Designing a minibinder against a MaoC/PaaZ domain protein

The target is a MaoC/PaaZ C-terminal domain-containing protein from Sphingosinicella, and the binder is a 65-residue miniprotein. Every structure and outcome here comes from a model's prediction, not from an experiment.

Target sequence: MAERVALDGGTPPGTEIASLTMPPITRHTLALYCGASGDHNPIHVDIDFAKRAGFPDVFAHGMLVMAYLGNLLNRVAPVERHRRFSTRFQAITHLGDAITCTATLQSIGEQNGVPVATLALTARNQTGEVKLAGDAVVALVEGDNR

Starting design: MREEETIIVTPGRTPREYVRRIDRLIAELLLRPHLVVASDSPPGVMRAFMRHLDRLVDVVLGRRR

In silico complex, binder last:
């Protein structure tokens, strides 16, 4: 379920603006992602290949998890207001991980005279392990009157 | 050894190409890249990238809208 709090110039820094928890990642999840993304690296879908490469099992694409964060960001603001979306990949996401994406307000500022919010982004699995950490900048509703 | 490489999304490559590049750095080289999509790129770059990511999520979750 997605939770969201109003984001405007009066929103206090530190406020969790939005969160979204995804279903656990399955082998079917990764097969669908391979087709949709065009990334056919067998490390993600072929357990025999993964074992030959030294891994105990297949694992998720890192960009799948960033796509989850992008989906959360699109719920915070329409794409037309996105100014920046940045992530650092921290850890491999494994089969069975249920990823929770969170956006937290860091600050309100201006960019070329347009009010913007800077958001901290995280994607964590069910045990709290950070998979991706990043930030985003979105234009506020008042700034969109242009 | 864990190297952090910054990759900035530009109009010279498609969103699909960036997705593949990042996932290769992670899966094949075990790196922890930093990917940046910024508005000081031409405006269409951000929209294309963000829409591509939404499409990926829609497929993975079985959302047919």
């Amino acid at each position: 379920m997605a939770e969201r709090v109003a984001l405007d110039g009066g929103t206090p820094p530190g406020t969790e603006i939005a969160s979204l928890t995804m279903p656990p990642i399955t082998r079917h999840t990764l097969a669908l992602y391979c087709g949709a993304s065009g990334d056919h690296n067998p490390i993600h879908v072929d357990i025999d290949f993964a074992k030959r490469a030294g891994f105990p099992d297949v694992f998720a694409h890192g960009m799948l998890v960033m796509a989850y964060l992008g989906n959360l960001l699109n719920r915070v603001a329409p794409v037309e207001r996105h100014r920046r979306f940045s992530t650092r990949f921290q850890a491999i996401t494994h089969l069975g991980d249920a990823i929770t994406c969170t956006a937290t307000l860091q600050s309100i500022g201006e960019q070329n005279g347009v009010p913007v919010a800077t958001l901290a982004l995280t994607a964590r699995n069910q045990t709290g392990e950070v998979k991706l950490a990043g930030d985003a900048v979105v234009a506020l509703v008042e700034g969109d009157n242009r | 050894m864990r190297e952090e490489e910054t990759i900035i999304v530009t109009p010279g490559r498609t969103p699909r190409e960036y997705v593949r590049r990042i996932d290769r750095l992670i899966a094949e080289l075990l790196l922890r890249p930093h990917l940046v999509v910024a508005s000081d790129s031409p405006p269409g770059v951000m929209r294309a990238f963000m829409r591509h990511l939404d499409r990926l999520v829609d497929v993975v979750l079985g959302r047919r809208r």

The binder's second strand, around P33 to V37, pairs backbone to backbone with the target strand carrying F85, T87 and F89. Its first helix lies against target H61, G62 and M63, while its second runs across the target helix bearing M66, A67 and N71. The starting design is the current lead until a variant beats it.

1. The first variant changes M to T at position 46, M to S at 50 and D to L at 54. Binder M46 rests on target H82 to R84, M50 on G70, V79, H82 and F85, and D54 hydrogen-bonds to N71 and N74. With these replacements, the complex is predicted to be less stable. Binder S50 hydrogen-bonds to target H82 but no longer reaches G70 or F85, and L54 offers only nonpolar contact. Either loss could contribute, and the lead stands.

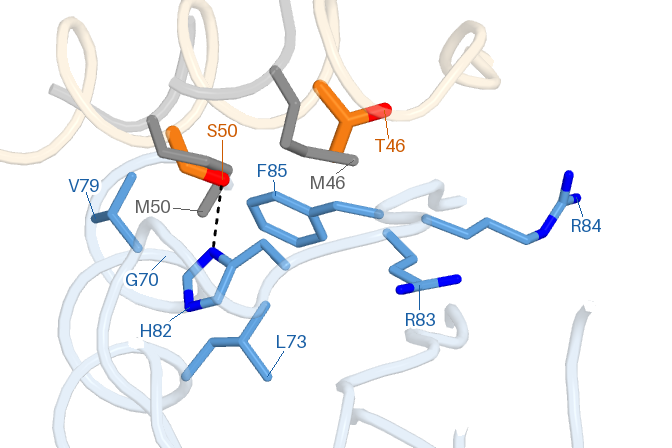
M to S at 50 and M to T at 46 near target V79, H82 and F85, with old side chains gray, new ones orange and target residues blue. Throughout, dashed lines are the polar contacts of just the one model drawn; the text goes by what most predictions agree on, which may be fewer bonds.

2. Next comes L to V at position 53, where the binder's leucine lies against target M66, A67 and F85. Predicted affinity turns out far lower. Valine touches only target A67 and G70, so it is probably too short for this hydrophobic patch, and it is also a poorer helix former.

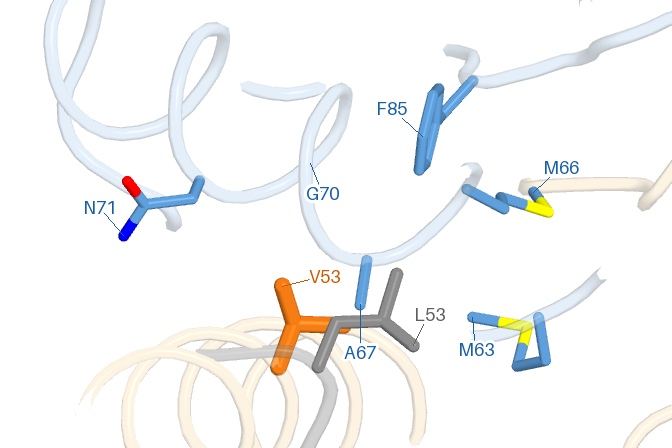
L to V at 53 beside target M66, A67 and F85.

3. This variant makes V to I at position 19, R to V at 20 and F to V at 49. Binder V19 contacts target M63, R20 contacts D39, and F49 grazes M63 and M66. It is modelled as a worse binder than the current lead. Positions 19 and 20 keep their partners, but V49 has none and the pose shifts. No single replacement can be blamed.

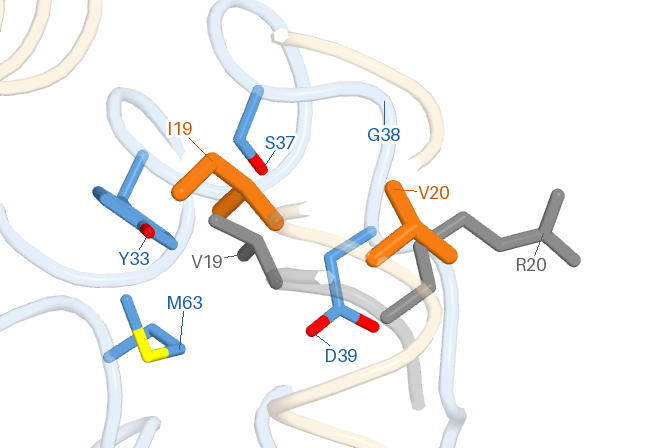
R to V at 20 and V to I at 19 near target D39 and M63.

4. Now take L to V at position 35, in the binder's pairing strand. The leucine touches target M63 and M66, and its backbone bonds to T87. Predicted affinity after the replacement: improved. Valine keeps target M66 and T87, trades M63 for F89 and adds a backbone hydrogen bond to S86. Its compact, beta-branched side chain favors strands and probably seats this one better. The variant becomes the current lead.

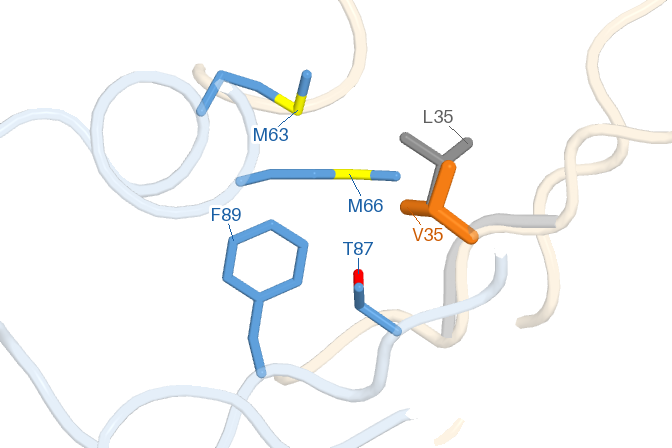
L to V at 35 among target M63, M66, T87 and F89.

5. Here the replacements are L to G at position 31, A to D at 38 and D to L at 54. Binder L31 has no lasting target contact, A38 skims target R83 and R84, and D54 bonds to N71 and N74. The complex is expected to be about as stable as before. Binder D38 forms a salt bridge with target R84, while L54 touches the asparagines without hydrogen bonds. A gain and a loss may cancel, and the lead is unchanged.

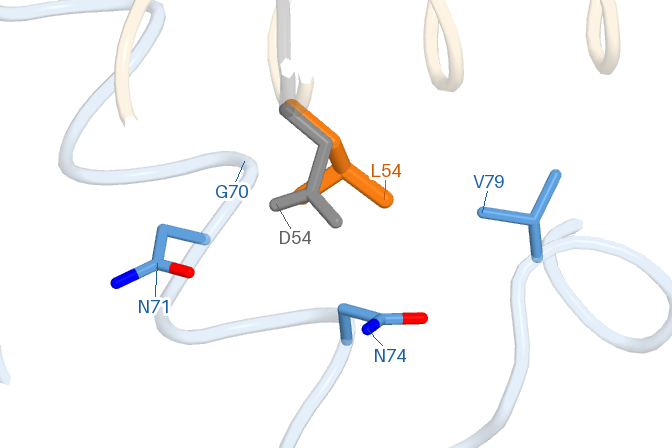
D to L at 54 beside target N71 and N74.

6. This variant combines I to E at position 26, A to D at 38 and S to A at 39. Binder I26 leans on target F89, A38 skims R83 and R84, and S39 pairs with the R83 backbone. Computed affinity turns out higher. Binder E26 keeps target F89, reaches I92 and hydrogen-bonds to the G62 backbone. Binder D38 bridges to target R84, and A39 preserves the pairing. The new polar contacts plausibly help, though credit cannot be divided. All three replacements enter the current lead.

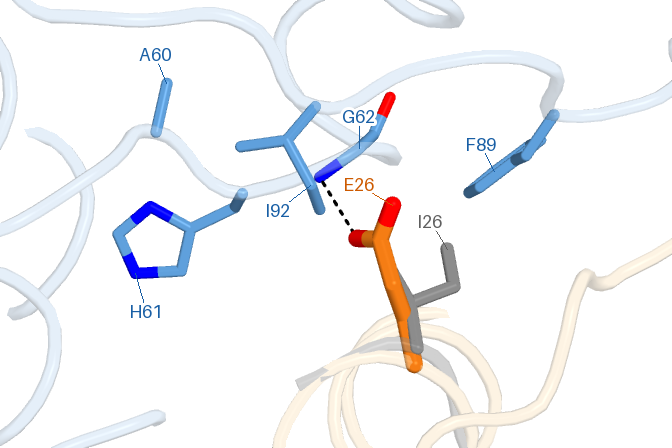
I to E at 26 near target G62, F89 and I92.

7. Next are L to P at position 30, L to G at 31 and H to F at 52. Binder L30 brushes target F55, while L31 and H52 have no steady partner. The variant is predicted to be a far worse binder than the current lead. Binder P30 meets target I92, but the E4 salt bridge to target R88 and the E28 hydrogen bond to target N41 disappear. Proline and glycine may reshape the loop before the pairing strand, although F52 could also matter.

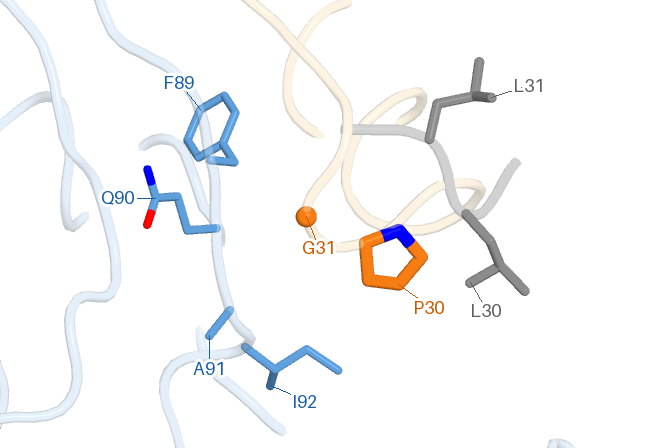
L to P at 30 and L to G at 31 near target F89 to I92, with the old binder laid onto the new pose.

8. Now D to L at position 54 is made alone, replacing the aspartate that bonds to target N71 and N74. Predicted affinity after the replacement: reduced. Leucine touches both asparagines but cannot hydrogen-bond to their amides, which suggests that this spot prefers a polar partner. The lead keeps D54.

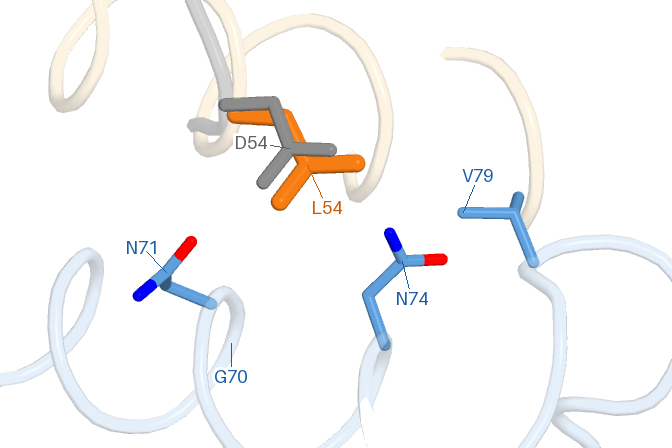
D to L at 54 with target G70, N71, N74 and V79.

9. This variant makes L to P at position 30, L to G at 31 and L to E at 61. Binder L30 brushes target F55, L31 has no regular partner, and L61 sits on M22 and P23. The modelled complex is less stable. Binder E61 keeps those neighbors, and E28 again loses target N41. A charge on a nonpolar patch or the altered loop could be responsible.

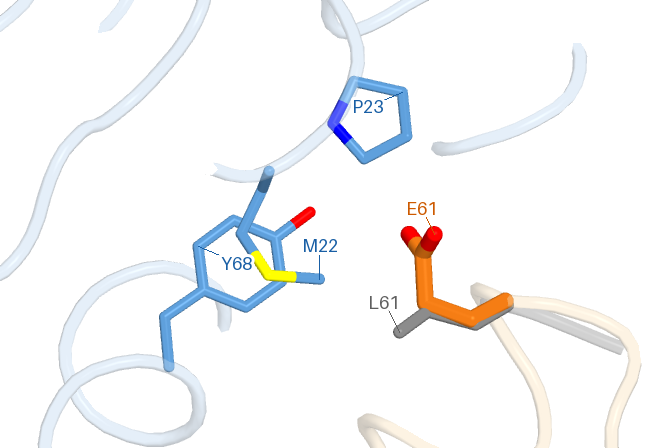
L to E at 61 beside target M22, P23 and Y68.

10. The replacements here are E to K at position 4, R to Q at 32 and D to L at 54. Binder E4 bridges to target R88, R32 grazes F89, and D54 bonds to N71 and N74. Predicted affinity turns out far lower. Binder Q32 gains a hydrogen bond to the target Q90 backbone, but K4 loses contact and L54 lacks the asparagine bonds. Reversing the charge that faces target R88 probably adds to the cost of L54.

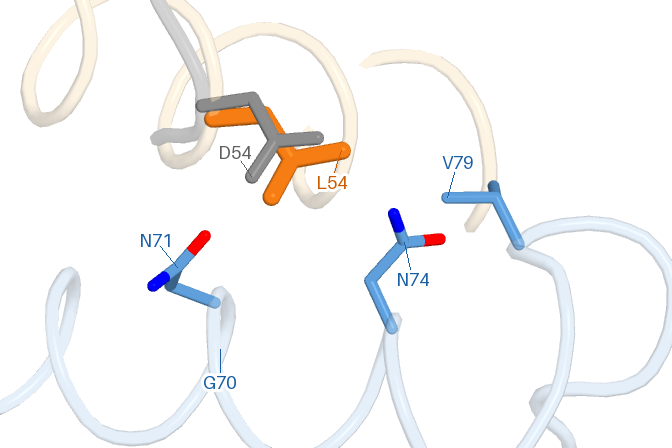
D to L at 54 facing target N71 and N74.

11. This variant restores three starting residues: V to L at position 35, D to A at 38 and A to S at 39. The outgoing binder residues contact target M66, F89, S86 and T87 (V35), R84 (D38) and R83 (A39). It is computed to be a far worse binder than the current lead. All three positions now only skim the target strand, and binder P33 loses its backbone bond to target F89. The pairing appears to slip, and E26 evidently cannot sustain the predicted gain alone.

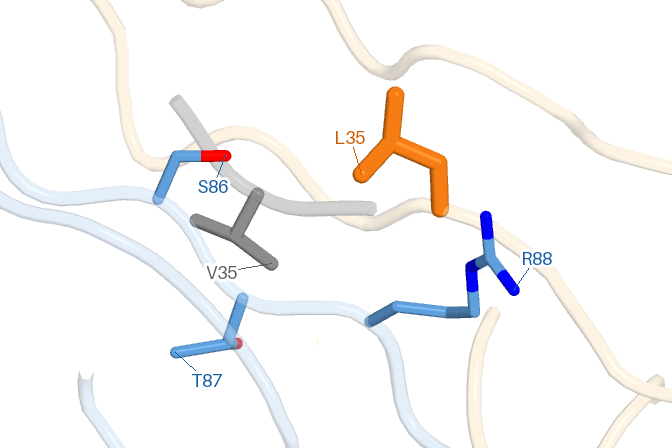
V to L at 35 near target S86, T87 and R88, with the old binder laid onto the new pose.

12. Next is R to F at position 20, in the binder's first helix, where the arginine lies against target G38. Expected affinity after the replacement: greatly reduced. Phenylalanine finds no steady partner, and binder E26 loses target I92. Arginine may suit the loop around acidic target D39, but these small contact changes do not explain so large a drop.

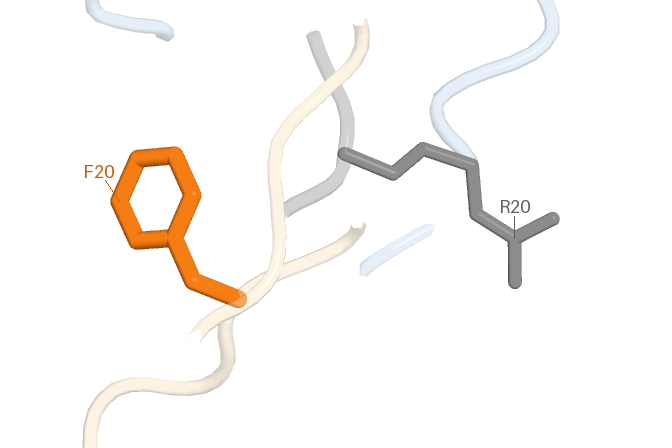
R to F at 20, with the old binder laid onto the new pose and no target residue close enough to draw.

13. The same arginine, resting on target G38, now changes from R to P at position 20. The complex is predicted to be far less stable. Proline makes no lasting contact, binder R16 loses its bond to target A36, and binder V19 and I22 leave target M63. Beyond removing the arginine, proline probably distorts the helix.

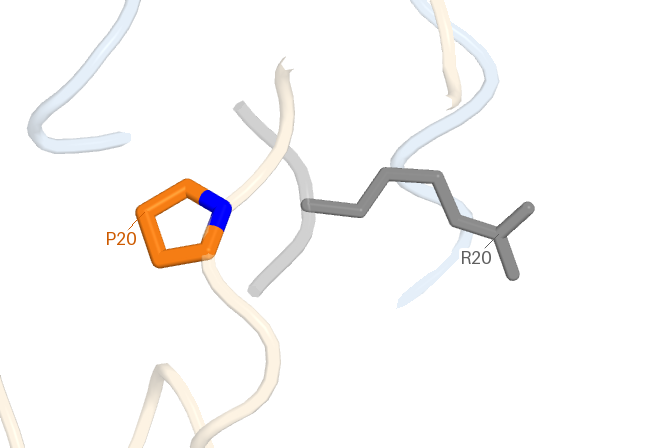
R to P at 20, with the old binder laid onto the new pose and no target residue within drawing range.

14. Near the binder's C-terminus comes R to E at position 63, where the arginine sits close to the like charge of target R75. Predicted affinity turns out essentially unchanged. Glutamate removes the like-charge pair but forms no salt bridge, perhaps because this tail is mobile and exposed. The lead keeps R63.

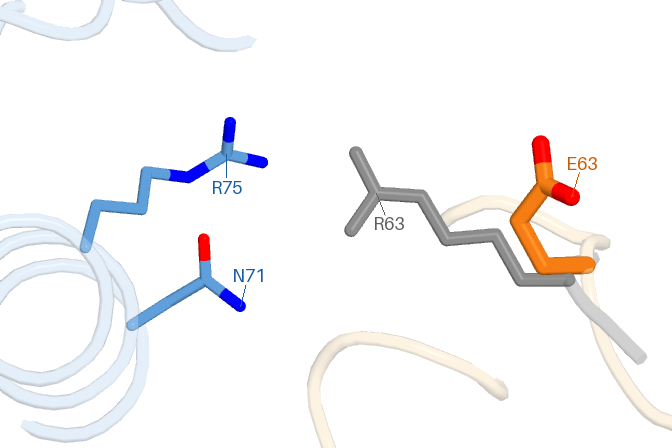
R to E at 63 near target N71 and R75.

15. This variant makes E to D at position 4, where the binder's glutamate bridges to target R88. It is modelled as a worse binder than the current lead. Aspartate keeps the charge but loses the contact, probably because it is one methylene too short.

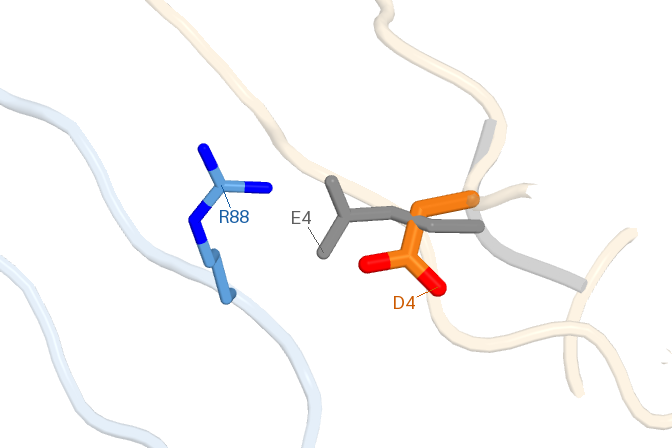
E to D at 4 with target R88.

16. Here the replacements are E to L at position 26, V to M at 35 and M to L at 50. Binder E26 engages target G62, F89 and I92, V35 engages M66, S86, T87 and F89, and M50 covers G70, L73, V79 and F85. Predicted affinity after the replacements: sharply reduced. On the target, L26 gives up the G62 hydrogen bond and I92, M35 gives up S86 and F89, and L50 gives up G70 and L73. Each may contribute, so hydrophobicity alone seems insufficient.

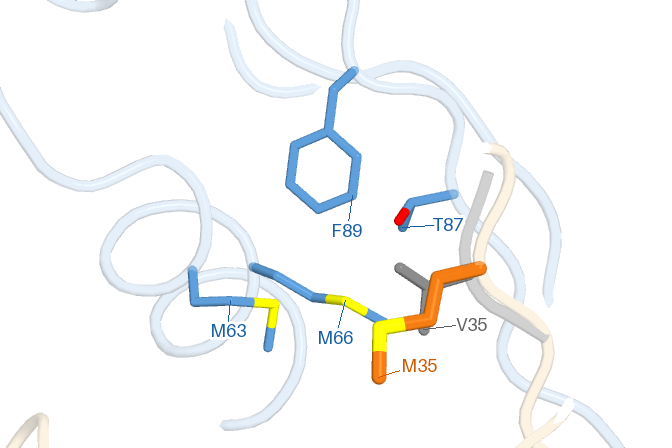
V to M at 35 among target M63, M66, T87 and F89.

17. Next is P to I at position 33, where the binder's proline rests on target F89 and pairs with its backbone. The complex is expected to be less stable. Isoleucine keeps both interactions, but binder D23 moves from target Y33, H61 and G62 toward D39 and H44. Proline's rigidity may help position the first helix relative to the strand.

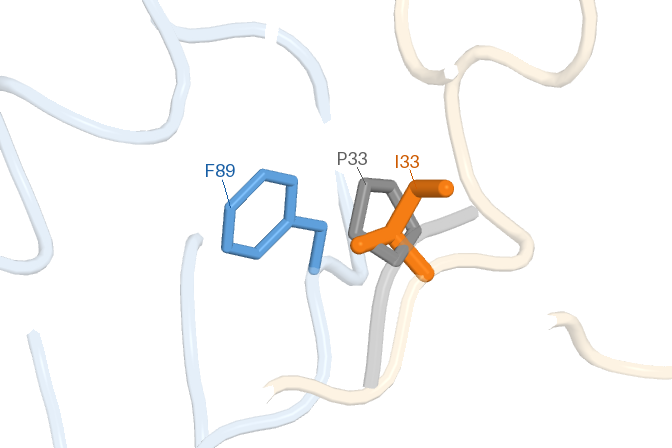
P to I at 33 beside target F89.

18. The same proline, paired with target F89, changes from P to F at position 33. Computed affinity turns out far lower. Phenylalanine still touches target F89 but loses the backbone bond, and binder D23 again shifts toward target D39 and H44. Lost rigidity and added bulk probably disturb both strand and helix.

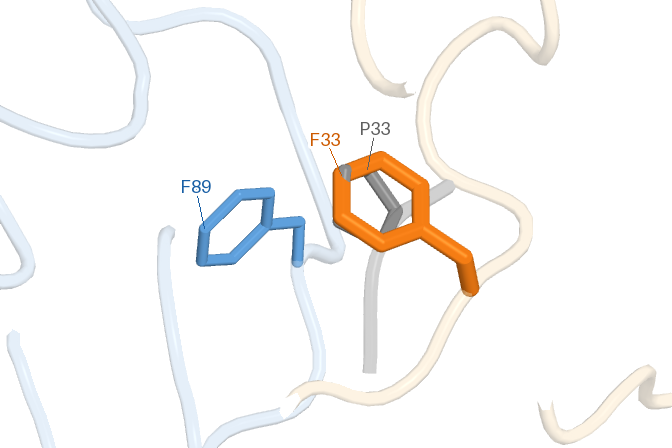
P to F at 33 beside target F89.

The best design comes from variant 6 and carries I to E at position 26, L to V at 35, A to D at 38 and S to A at 39. It is predicted to bind far better than the start, with a confidently modelled interface.

Final design: MREEETIIVTPGRTPREYVRRIDRLEAELLLRPHVVVDADSPPGVMRAFMRHLDRLVDVVLGRRR

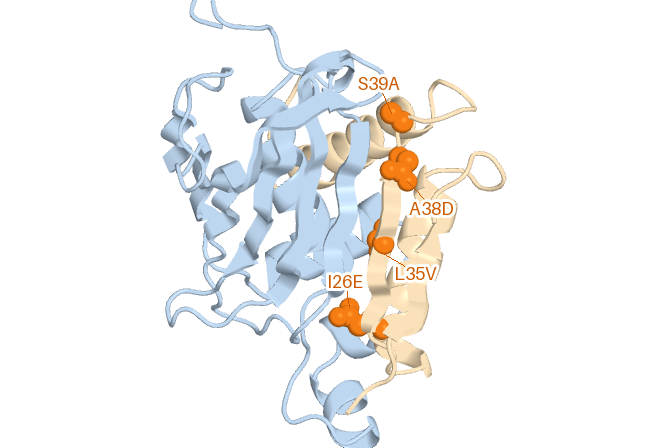
The whole final complex, with the target pale blue, the binder pale orange and side chains that differ from the start as orange spheres.

The predictions favor a binder strand paired closely with target R83 to F89, with proline at binder position 33 and a compact valine at 35. They favor acidic residues opposite the target's strand arginines: glutamate at binder position 4 for R88, and aspartate at 38 for R84. That aspartate, like the glutamate at 26 that reaches the target G62 backbone, has support only in combination with other replacements.

Along the binder's helices, the predictions favor arginine at 20, leucine at 53 against target M66 and A67, and a hydrogen-bonding aspartate at 54 for target N71 and N74. Methionine at 50 and leucine at 61 also appear worth keeping, though neither is tested alone, while charge at 63 matters little. They disfavor shorter side chains at 4 and 53, phenylalanine or proline at 20, bulkier residues at 33 and 35, and leucine at 54. Variants with proline and glycine at 30 and 31 also fare poorly.